# Shaping a nanobody against an iron-molybdenum cofactor biosynthesis protein

The starting design was a 114-residue nanobody modelled against a dinitrogenase iron-molybdenum cofactor biosynthesis domain-containing protein from Thermoanaerobacteraceae.

Target: MRIAATITEKGYIEKLPDGPHIVIFDTEKNQTEKYDNPGYHLEENRRSTVVDFLFEKNVDVVITVPEAFCSISYGKARQKGLKFIRLKESMPYEEVIKDLSSHLERLTDNIPEDELFKRI

Starting binder: QVQLVETGGGLVQPGGSLRLSCTASGFTGNIVVATWYRQAPGKQRELVAVIDSLRDTINYTDSVRGRFTISRDNTKNMVYLQMNSLKPEDTAVYYCNVNVERSWGQGTQVTVSS

Backbone model:
Amino acid sequence: MRIAATITEKGYIEKLPDGPHIVIFDTEKNQTEKYDNPGYHLEENRRSTVVDFLFEKNVDVVITVPEAFCSISYGKARQKGLKFIRLKESMPYEEVIKDLSSHLERLTDNIPEDELFKRI
Amino acid sequence: QVQLVETGGGLVQPGGSLRLSCTASGFTGNIVVATWYRQAPGKQRELVAVIDSLRDTINYTDSVRGRFTISRDNTKNMVYLQMNSLKPEDTAVYYCNVNVERSWGQGTQVTVSS
Repeated sequence: MRIAATITEKGYIEKLPDGPHIVIFDTEKNQTEKYDNPGYHLEENRRSTVVDFLFEKNVDVVITVPEAFCSISYGKARQKGLKFIRLKESMPYEEVIKDLSSHLERLTDNIPEDELFKRI
Repeated sequence: QVQLVETGGGLVQPGGSLRLSCTASGFTGNIVVATWYRQAPGKQRELVAVIDSLRDTINYTDSVRGRFTISRDNTKNMVYLQMNSLKPEDTAVYYCNVNVERSWGQGTQVTVSS
């Protein structure tokens, strides 16, 4: 399976469009791929563009923080069959990968509405 | 702590068969990914077979496809590798892994020799 996150320059997991890099861990190859985040510099459709990119890269699982998705991008992710590892707060990507077995036991199909980004 | 124990290796002639078993003790969750690797002397550890429950797929490296079968029993936390039509090139130490655990078992030696 392929497990993605948006990360900061310091390697911390961020909201889907709010970090300059997307990393993808391939569990079969035991390798991490790193990409420029196509949503980072956009003015609109930022989260939705990142979801399209993740699907194009055959991502199965996204590591998330609160407000990583809005209702539109979450709906798209659900329709594409993405699964989620939901963190309570930002943490280093490498720490999640080091303890991946415990996180895989807690995979979910759902993000609670109170964890979705909402525009005023 | 999860412990992985591989068993079922041995010495066989070319064309023979072996069934490897992997027991995961101290494991309390579901097996999402089950994997067999092998390492021949002086070579890097290579993937042999994988069950991916998220993708609902089973994949094999090309050199074993059609000869080896990976399976699992989630009720027993067991993973198996049925190895048929064995070749000298299959000689290696075989390792299992579940959910990308960081620790490895001791492995089980498979030797295919006339």

Every structure and binding outcome described here was computed, not measured. Residues are numbered sequentially along each chain, without an antibody scheme.

All three binding loops met the target. In CDR1, Val32 lay against the target's helical Leu104. In CDR2, Asp52 and Leu54 touched target Met1, while Arg55 formed a salt bridge with target Asp60. In CDR3, Val100 nestled against target Phe25, Thr27 and Leu100, Asn99 and Glu101 met target Ser101, and Arg102 rested on target Lys98.

## Variant 1

Here Arg102→Asn lowered predicted binding. The long arginine had lain against target Lys98, a contact that a shorter side chain might weaken. The variant could not be placed reliably, however, so the cause remained uncertain.

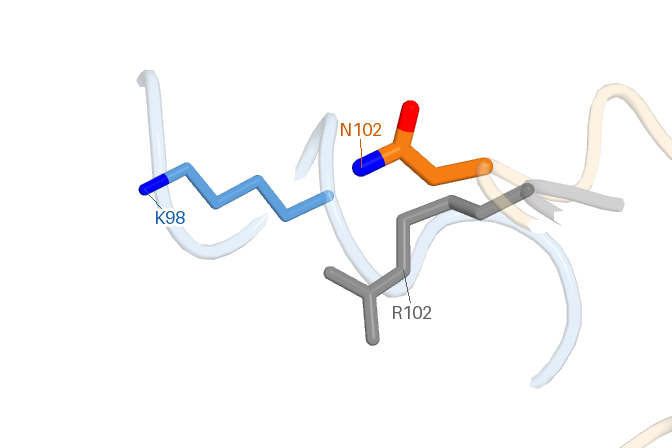
Arg102→Asn beside target Lys98, with the old side chain gray, the new one orange and the target blue. The close-ups each come from a single predicted structure, whose polar contacts are dashed; the description keeps to bonds found in a majority of the models.

## Variant 2

Put simply, Arg55→Lys made the modelled binder stick less tightly. Arginine had paired with target Asp60 and hydrogen-bonded to the backbone of target Asn58. Lysine kept the charge but gave no dependable pose, suggesting that arginine's broad guanidinium group mattered.

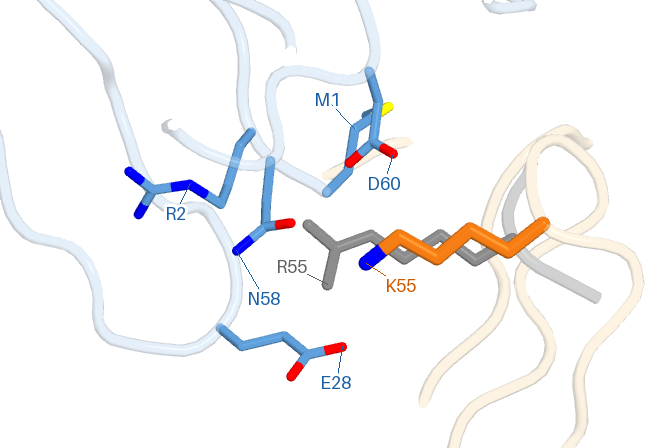
Arg55→Lys near target Arg2, Asn58 and Asp60.

## Variant 3

When Leu54→Tyr, Asn59→Pro, Asn99→Leu and Arg102→Gly went ahead, the running best, still the starting design, remained the better predicted binder. Leu54 had fitted against target Met1, Asp60 and Lys83, where tyrosine may have been too bulky. With no trustworthy structure and several changes together, none could be singled out.

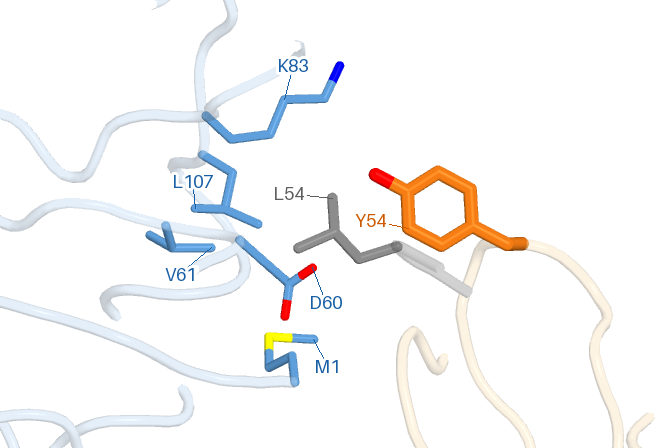
Leu54→Tyr, overlaid on the earlier pose, near target Met1, Asp60 and Lys83.

## Variant 4

Where Asp52→Asn was made, predicted affinity climbed. Aspartate had hydrogen-bonded to the backbone of target Met1, but sat close to the negatively charged target Glu28. Neutral asparagine only brushed target Met1 and Asp60, while binder Leu54 gained contact with target Leu107. Relief of charge repulsion plausibly outweighed the lost bond. This became the running best.

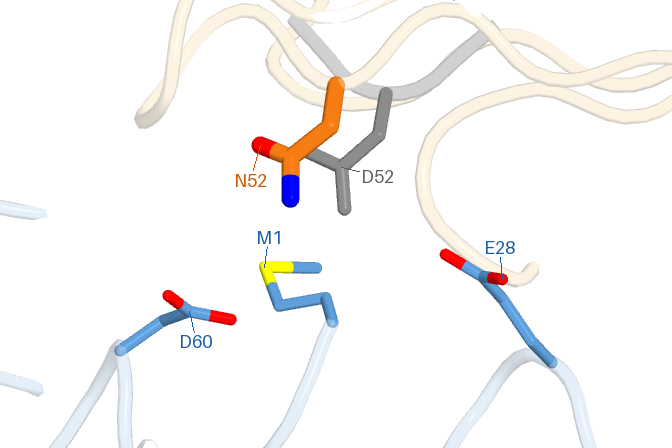
Asp52→Asn among target Met1, Glu28 and Asp60.

## Variant 5

On introducing Val32→Ile, Val100→Gly, Glu101→Arg and Arg102→Asn, we saw looser predicted binding. Glycine removed the side chain that had covered target Thr27 and Leu100, and arginine replaced a hydrogen-bond partner of target Ser101. Either could have hurt, but no reliable pose emerged and the changes were not separated.

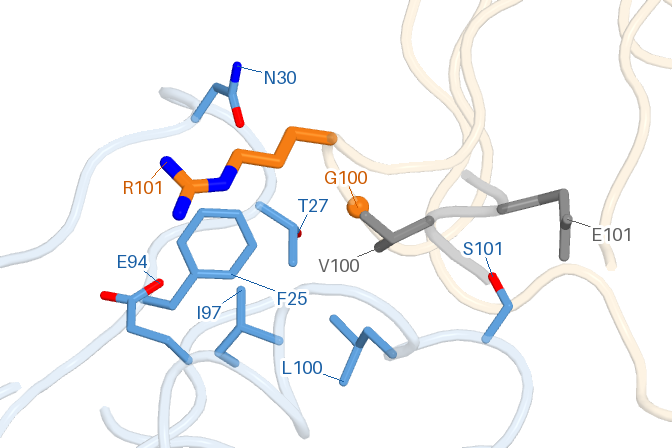
Val100→Gly and Glu101→Arg near target Thr27, Leu100 and Ser101.

## Variant 6

Here Phe27→Tyr, Thr28→Pro, Val32→Met and Glu101→Thr lowered computed binding sharply. Binder Thr28 had hydrogen-bonded to target Glu105, and proline has neither a hydroxyl nor a backbone NH to donate. That was only one possible cause, since the partners of target Leu104 and Ser101 also changed and the variant's placement was uncertain.

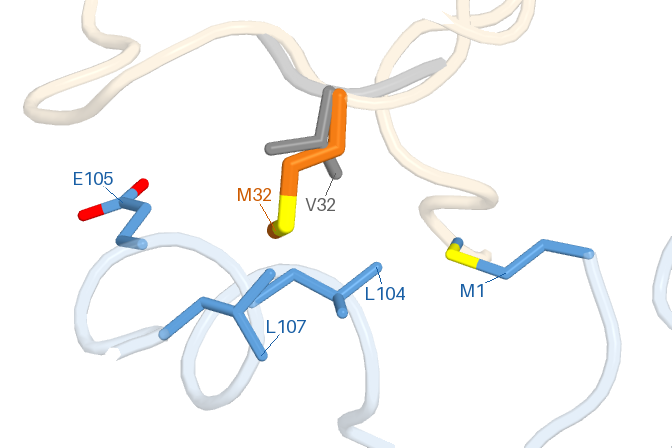
Val32→Met, overlaid on the earlier pose, near target Met1, Leu104, Glu105 and Leu107.

## Variant 7

Put simply, Arg102→Asn, now alongside Asn52, made the modelled binder stick about as before. Arginine only grazed target Lys98 in this background, and asparagine hydrogen-bonded to that residue's backbone. There was perhaps less to lose than in variant 1. The change was not kept.

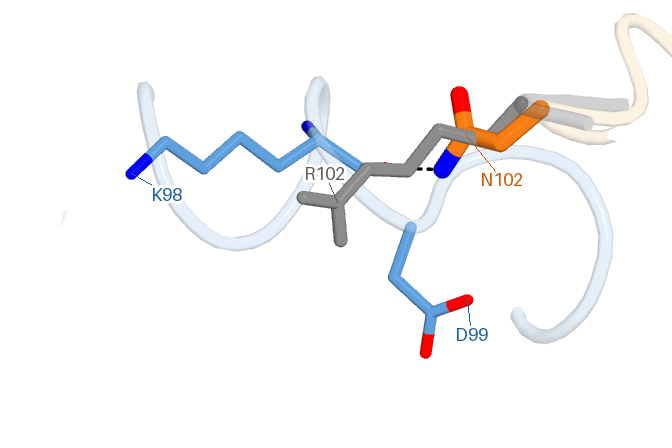
Arg102→Asn beside target Lys98 and Asp99.

## Variant 8

Where Val33→Leu was made, expected affinity rose. Valine had touched target Met1, whereas the longer leucine also reached target Thr27, probably filling the space better. Elsewhere, the backbone of binder Thr28 gained a hydrogen bond to target Glu105, and binder Arg55 settled against target Asn58. Leu33 joined Asn52 in the running best.

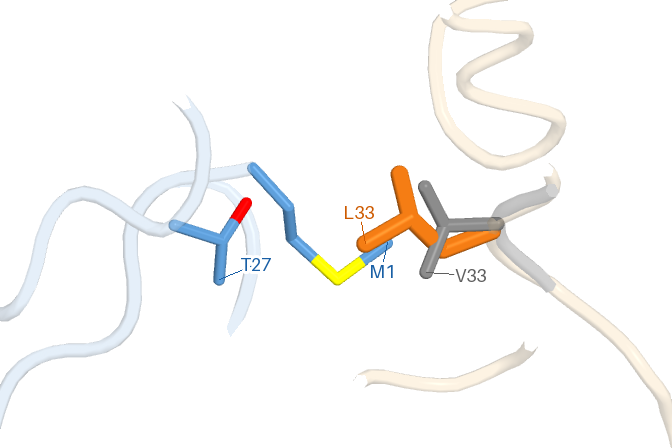
Val33→Leu beside target Met1 and Thr27.

## Variant 9

On introducing Val32→Phe, Asn52→Asp, Val100→Phe and Arg102→Lys, we saw much looser predicted binding. Binder Asn52 had by now formed a hydrogen bond with target Asp60, which aspartate would tend to repel. The phenylalanines may also have crowded sites that had accommodated valine. Without a credible pose, both explanations stayed tentative.

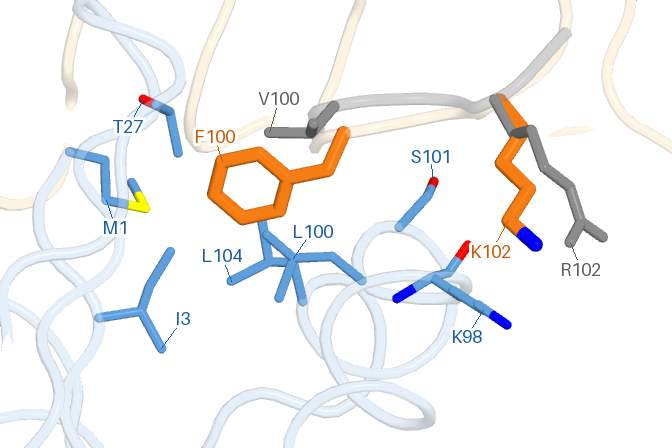
Val100→Phe and Arg102→Lys, overlaid on the earlier pose, near target Thr27, Lys98 and Leu100.

## Variant 10

Here Val32→Ile, Leu33→Val, Glu101→Arg and Arg102→Ser reduced predicted binding. Binder position 32 lost target Met1, position 33 lost target Thr27, and Arg101 touched target Ser101 without the former hydrogen bond. Binder Phe27 and Thr28 also released target Glu105. Together, the changes appeared to loosen the hold of CDR1.

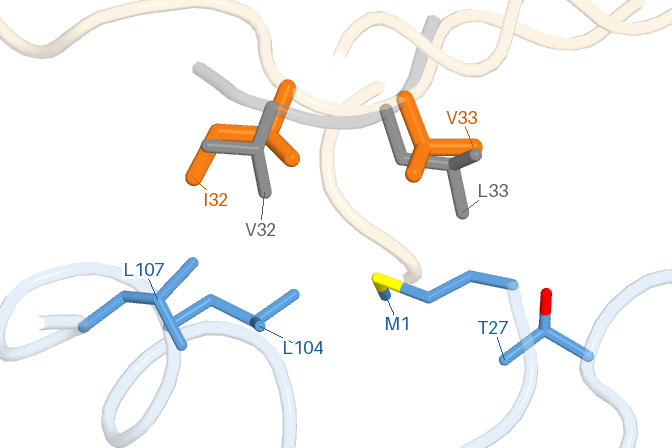
Val32→Ile and Leu33→Val among target Met1, Thr27, Leu104 and Leu107.

## Variant 11

Put simply, Val32→Ile alone made the modelled binder hold less tightly. Isoleucine kept valine's contacts with target Met1, Leu104 and Leu107, but target Glu105 lost its packing with binder Phe27 and its bond to the backbone of binder Thr28. The extra carbon may have nudged the loop.

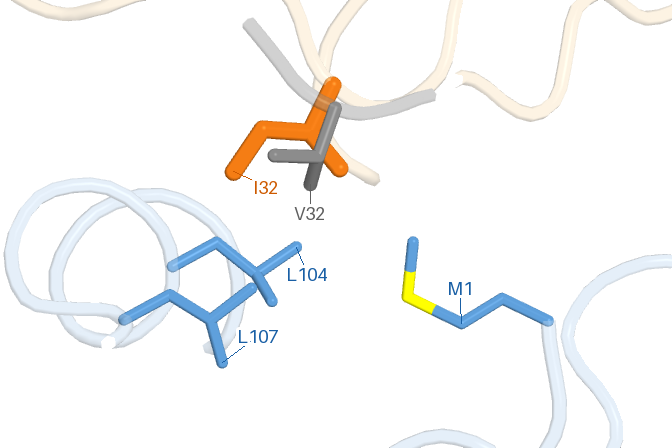
Val32→Ile against target Met1, Leu104 and Leu107.

## Variant 12

When Leu33→Ile went ahead, the running best remained the stronger predicted binder. Like valine, isoleucine touched target Met1 but missed target Thr27. Hydrogen bonds from the binder's backbone at Thr28 and Asn99 to target Glu105 and Ser101, respectively, also disappeared. Leucine, which branches farther from the backbone than either alternative, seemed the better shape.

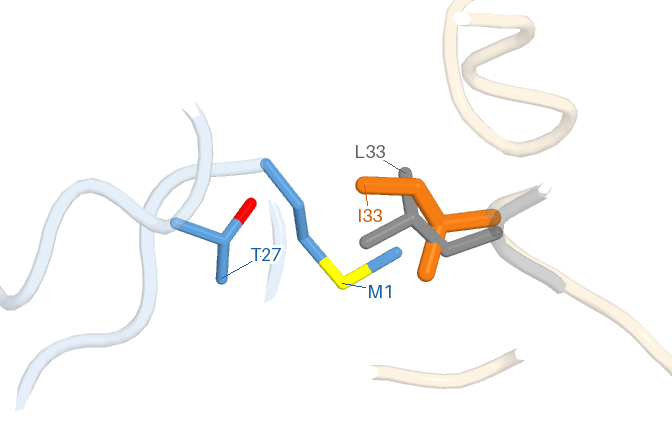
Leu33→Ile beside target Met1 and Thr27.

## Variant 13

Where Gly29→Thr, Val32→Ile, Asn52→Thr and Leu54→Ile were made, computed affinity fell steeply. Ile54 retained leucine's partners, but Thr29 lost glycine's backbone bond to target Glu105, Ile32 kept only target Leu107, and Thr52 made no lasting contact. Binder Arg55 also let go of target Asn58. The damage was spread over CDR1 and CDR2 and could not be assigned to one change.

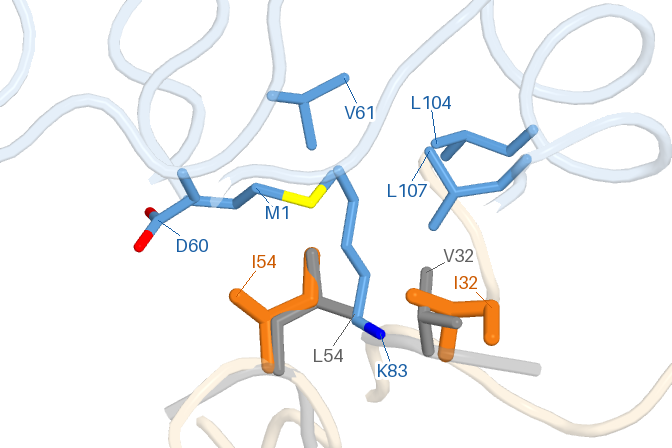
Leu54→Ile and Val32→Ile near target Met1, Asp60, Lys83, Leu104 and Leu107.

## Variant 14

On introducing Arg102→Asn with Leu33 present, we saw essentially steady predicted binding. As in variant 7, a glancing contact with target Lys98 became a hydrogen bond to its backbone, apparently an even trade. The running best kept arginine.

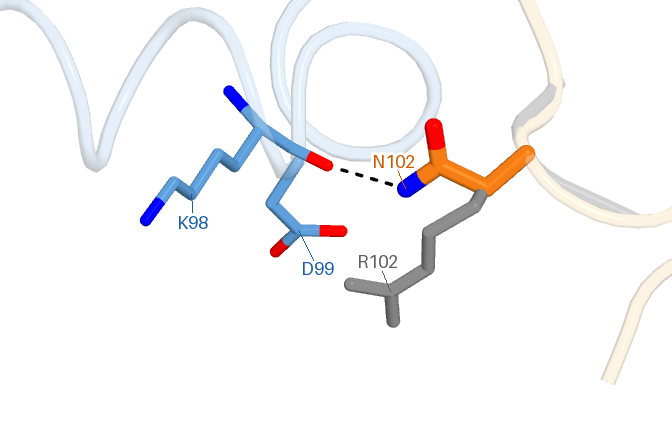
Arg102→Asn near target Lys98 and Asp99.

## Variant 15

Here Asn99→Thr lowered predicted binding greatly. Asparagine had lain against target Ser101 and Leu104, with a backbone-to-backbone hydrogen bond to that serine. Threonine branches next to the backbone and may have disturbed this close approach, although there was no convincing pose to confirm it.

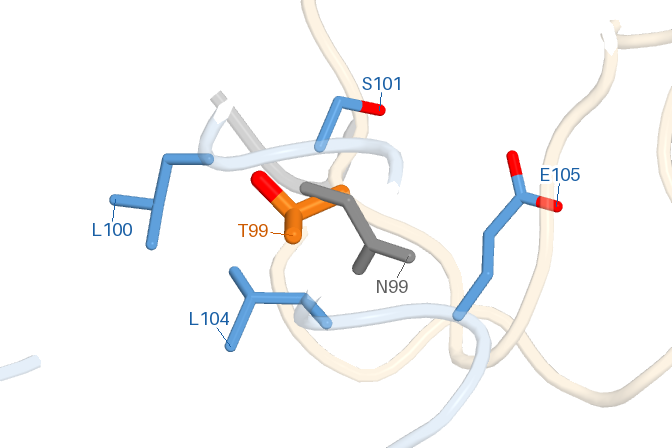
Asn99→Thr, overlaid on the earlier pose, near target Leu100, Ser101 and Leu104.

## Variant 16

When Thr28→Lys, Val32→Ile, Ile58→Thr and Glu101→Ala went ahead, the running best was far outperformed in predicted binding, and all four changes were kept. Binder Lys28 preserved the backbone bond to target Glu105 and lay against that residue, where its positive charge may have helped. Binder position 58 had no stable target contact before or after.

There were also losses. Ile32 left target Met1, Ala101 only skimmed target Ser101, and binder Phe27 and Asn99 lost their contacts with target Glu105 and Ser101, respectively. The contacts did not explain so large a gain, and no single change could be credited, particularly as Val32→Ile alone had been unfavorable.

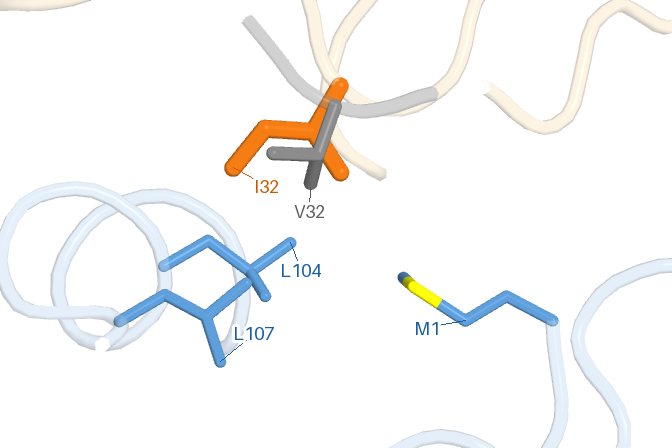
Val32→Ile near target Met1, Leu104 and Leu107.

## The final design

Variant 16 was the best overall, with far better predicted binding than the start. It carried Thr28→Lys, Val32→Ile, Val33→Leu, Asp52→Asn, Ile58→Thr and Glu101→Ala.

Final binder: QVQLVETGGGLVQPGGSLRLSCTASGFKGNIILATWYRQAPGKQRELVAVINSLRDTTNYTDSVRGRFTISRDNTKNMVYLQMNSLKPEDTAVYYCNVNVARSWGQGTQVTVSS

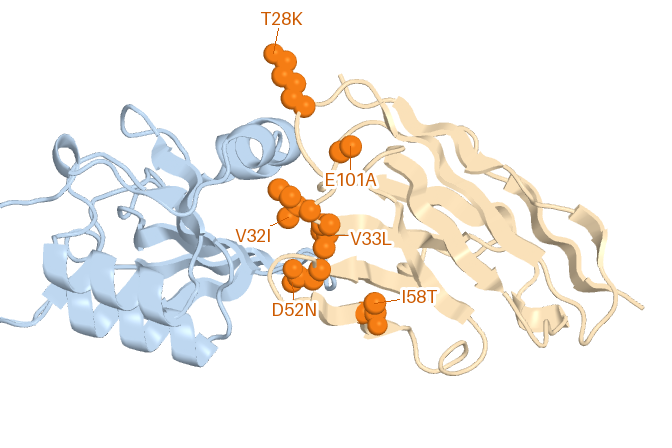
The final complex, with the target pale blue, the binder pale orange and side chains that differ from the start as orange spheres.

## What this target wants from a binder

The predictions favored aliphatic side chains around target Met1 and the nearby leucines. Binder Leu33 spanned target Met1 and Thr27, Leu54 met target Met1, Lys83 and Leu107, and Val100 covered target Thr27 and Leu100. At binder position 32, facing target Leu104 and Leu107, valine won the direct comparison, although the best combination held isoleucine.

Near the target's acidic residues, the predictions favored neutral or positive partners: Asn52 and Arg55 at target Asp60, and a backbone hydrogen bond from position 28, finally a lysine, to target Glu105. Binder Leu47 and Val50 rested against target Glu28. Binder position 102 accepted arginine or asparagine once Asn52 was present, and position 101 did not need its glutamate in the final combination.

The predictions argued against a negative charge at binder position 52, lysine at 55, valine or isoleucine at 33, and especially threonine at 99. Proline at 28, aromatic rings at 32, 54 or 100, and glycine at 100 appeared only in unfavorable combinations, so the case against each was weaker.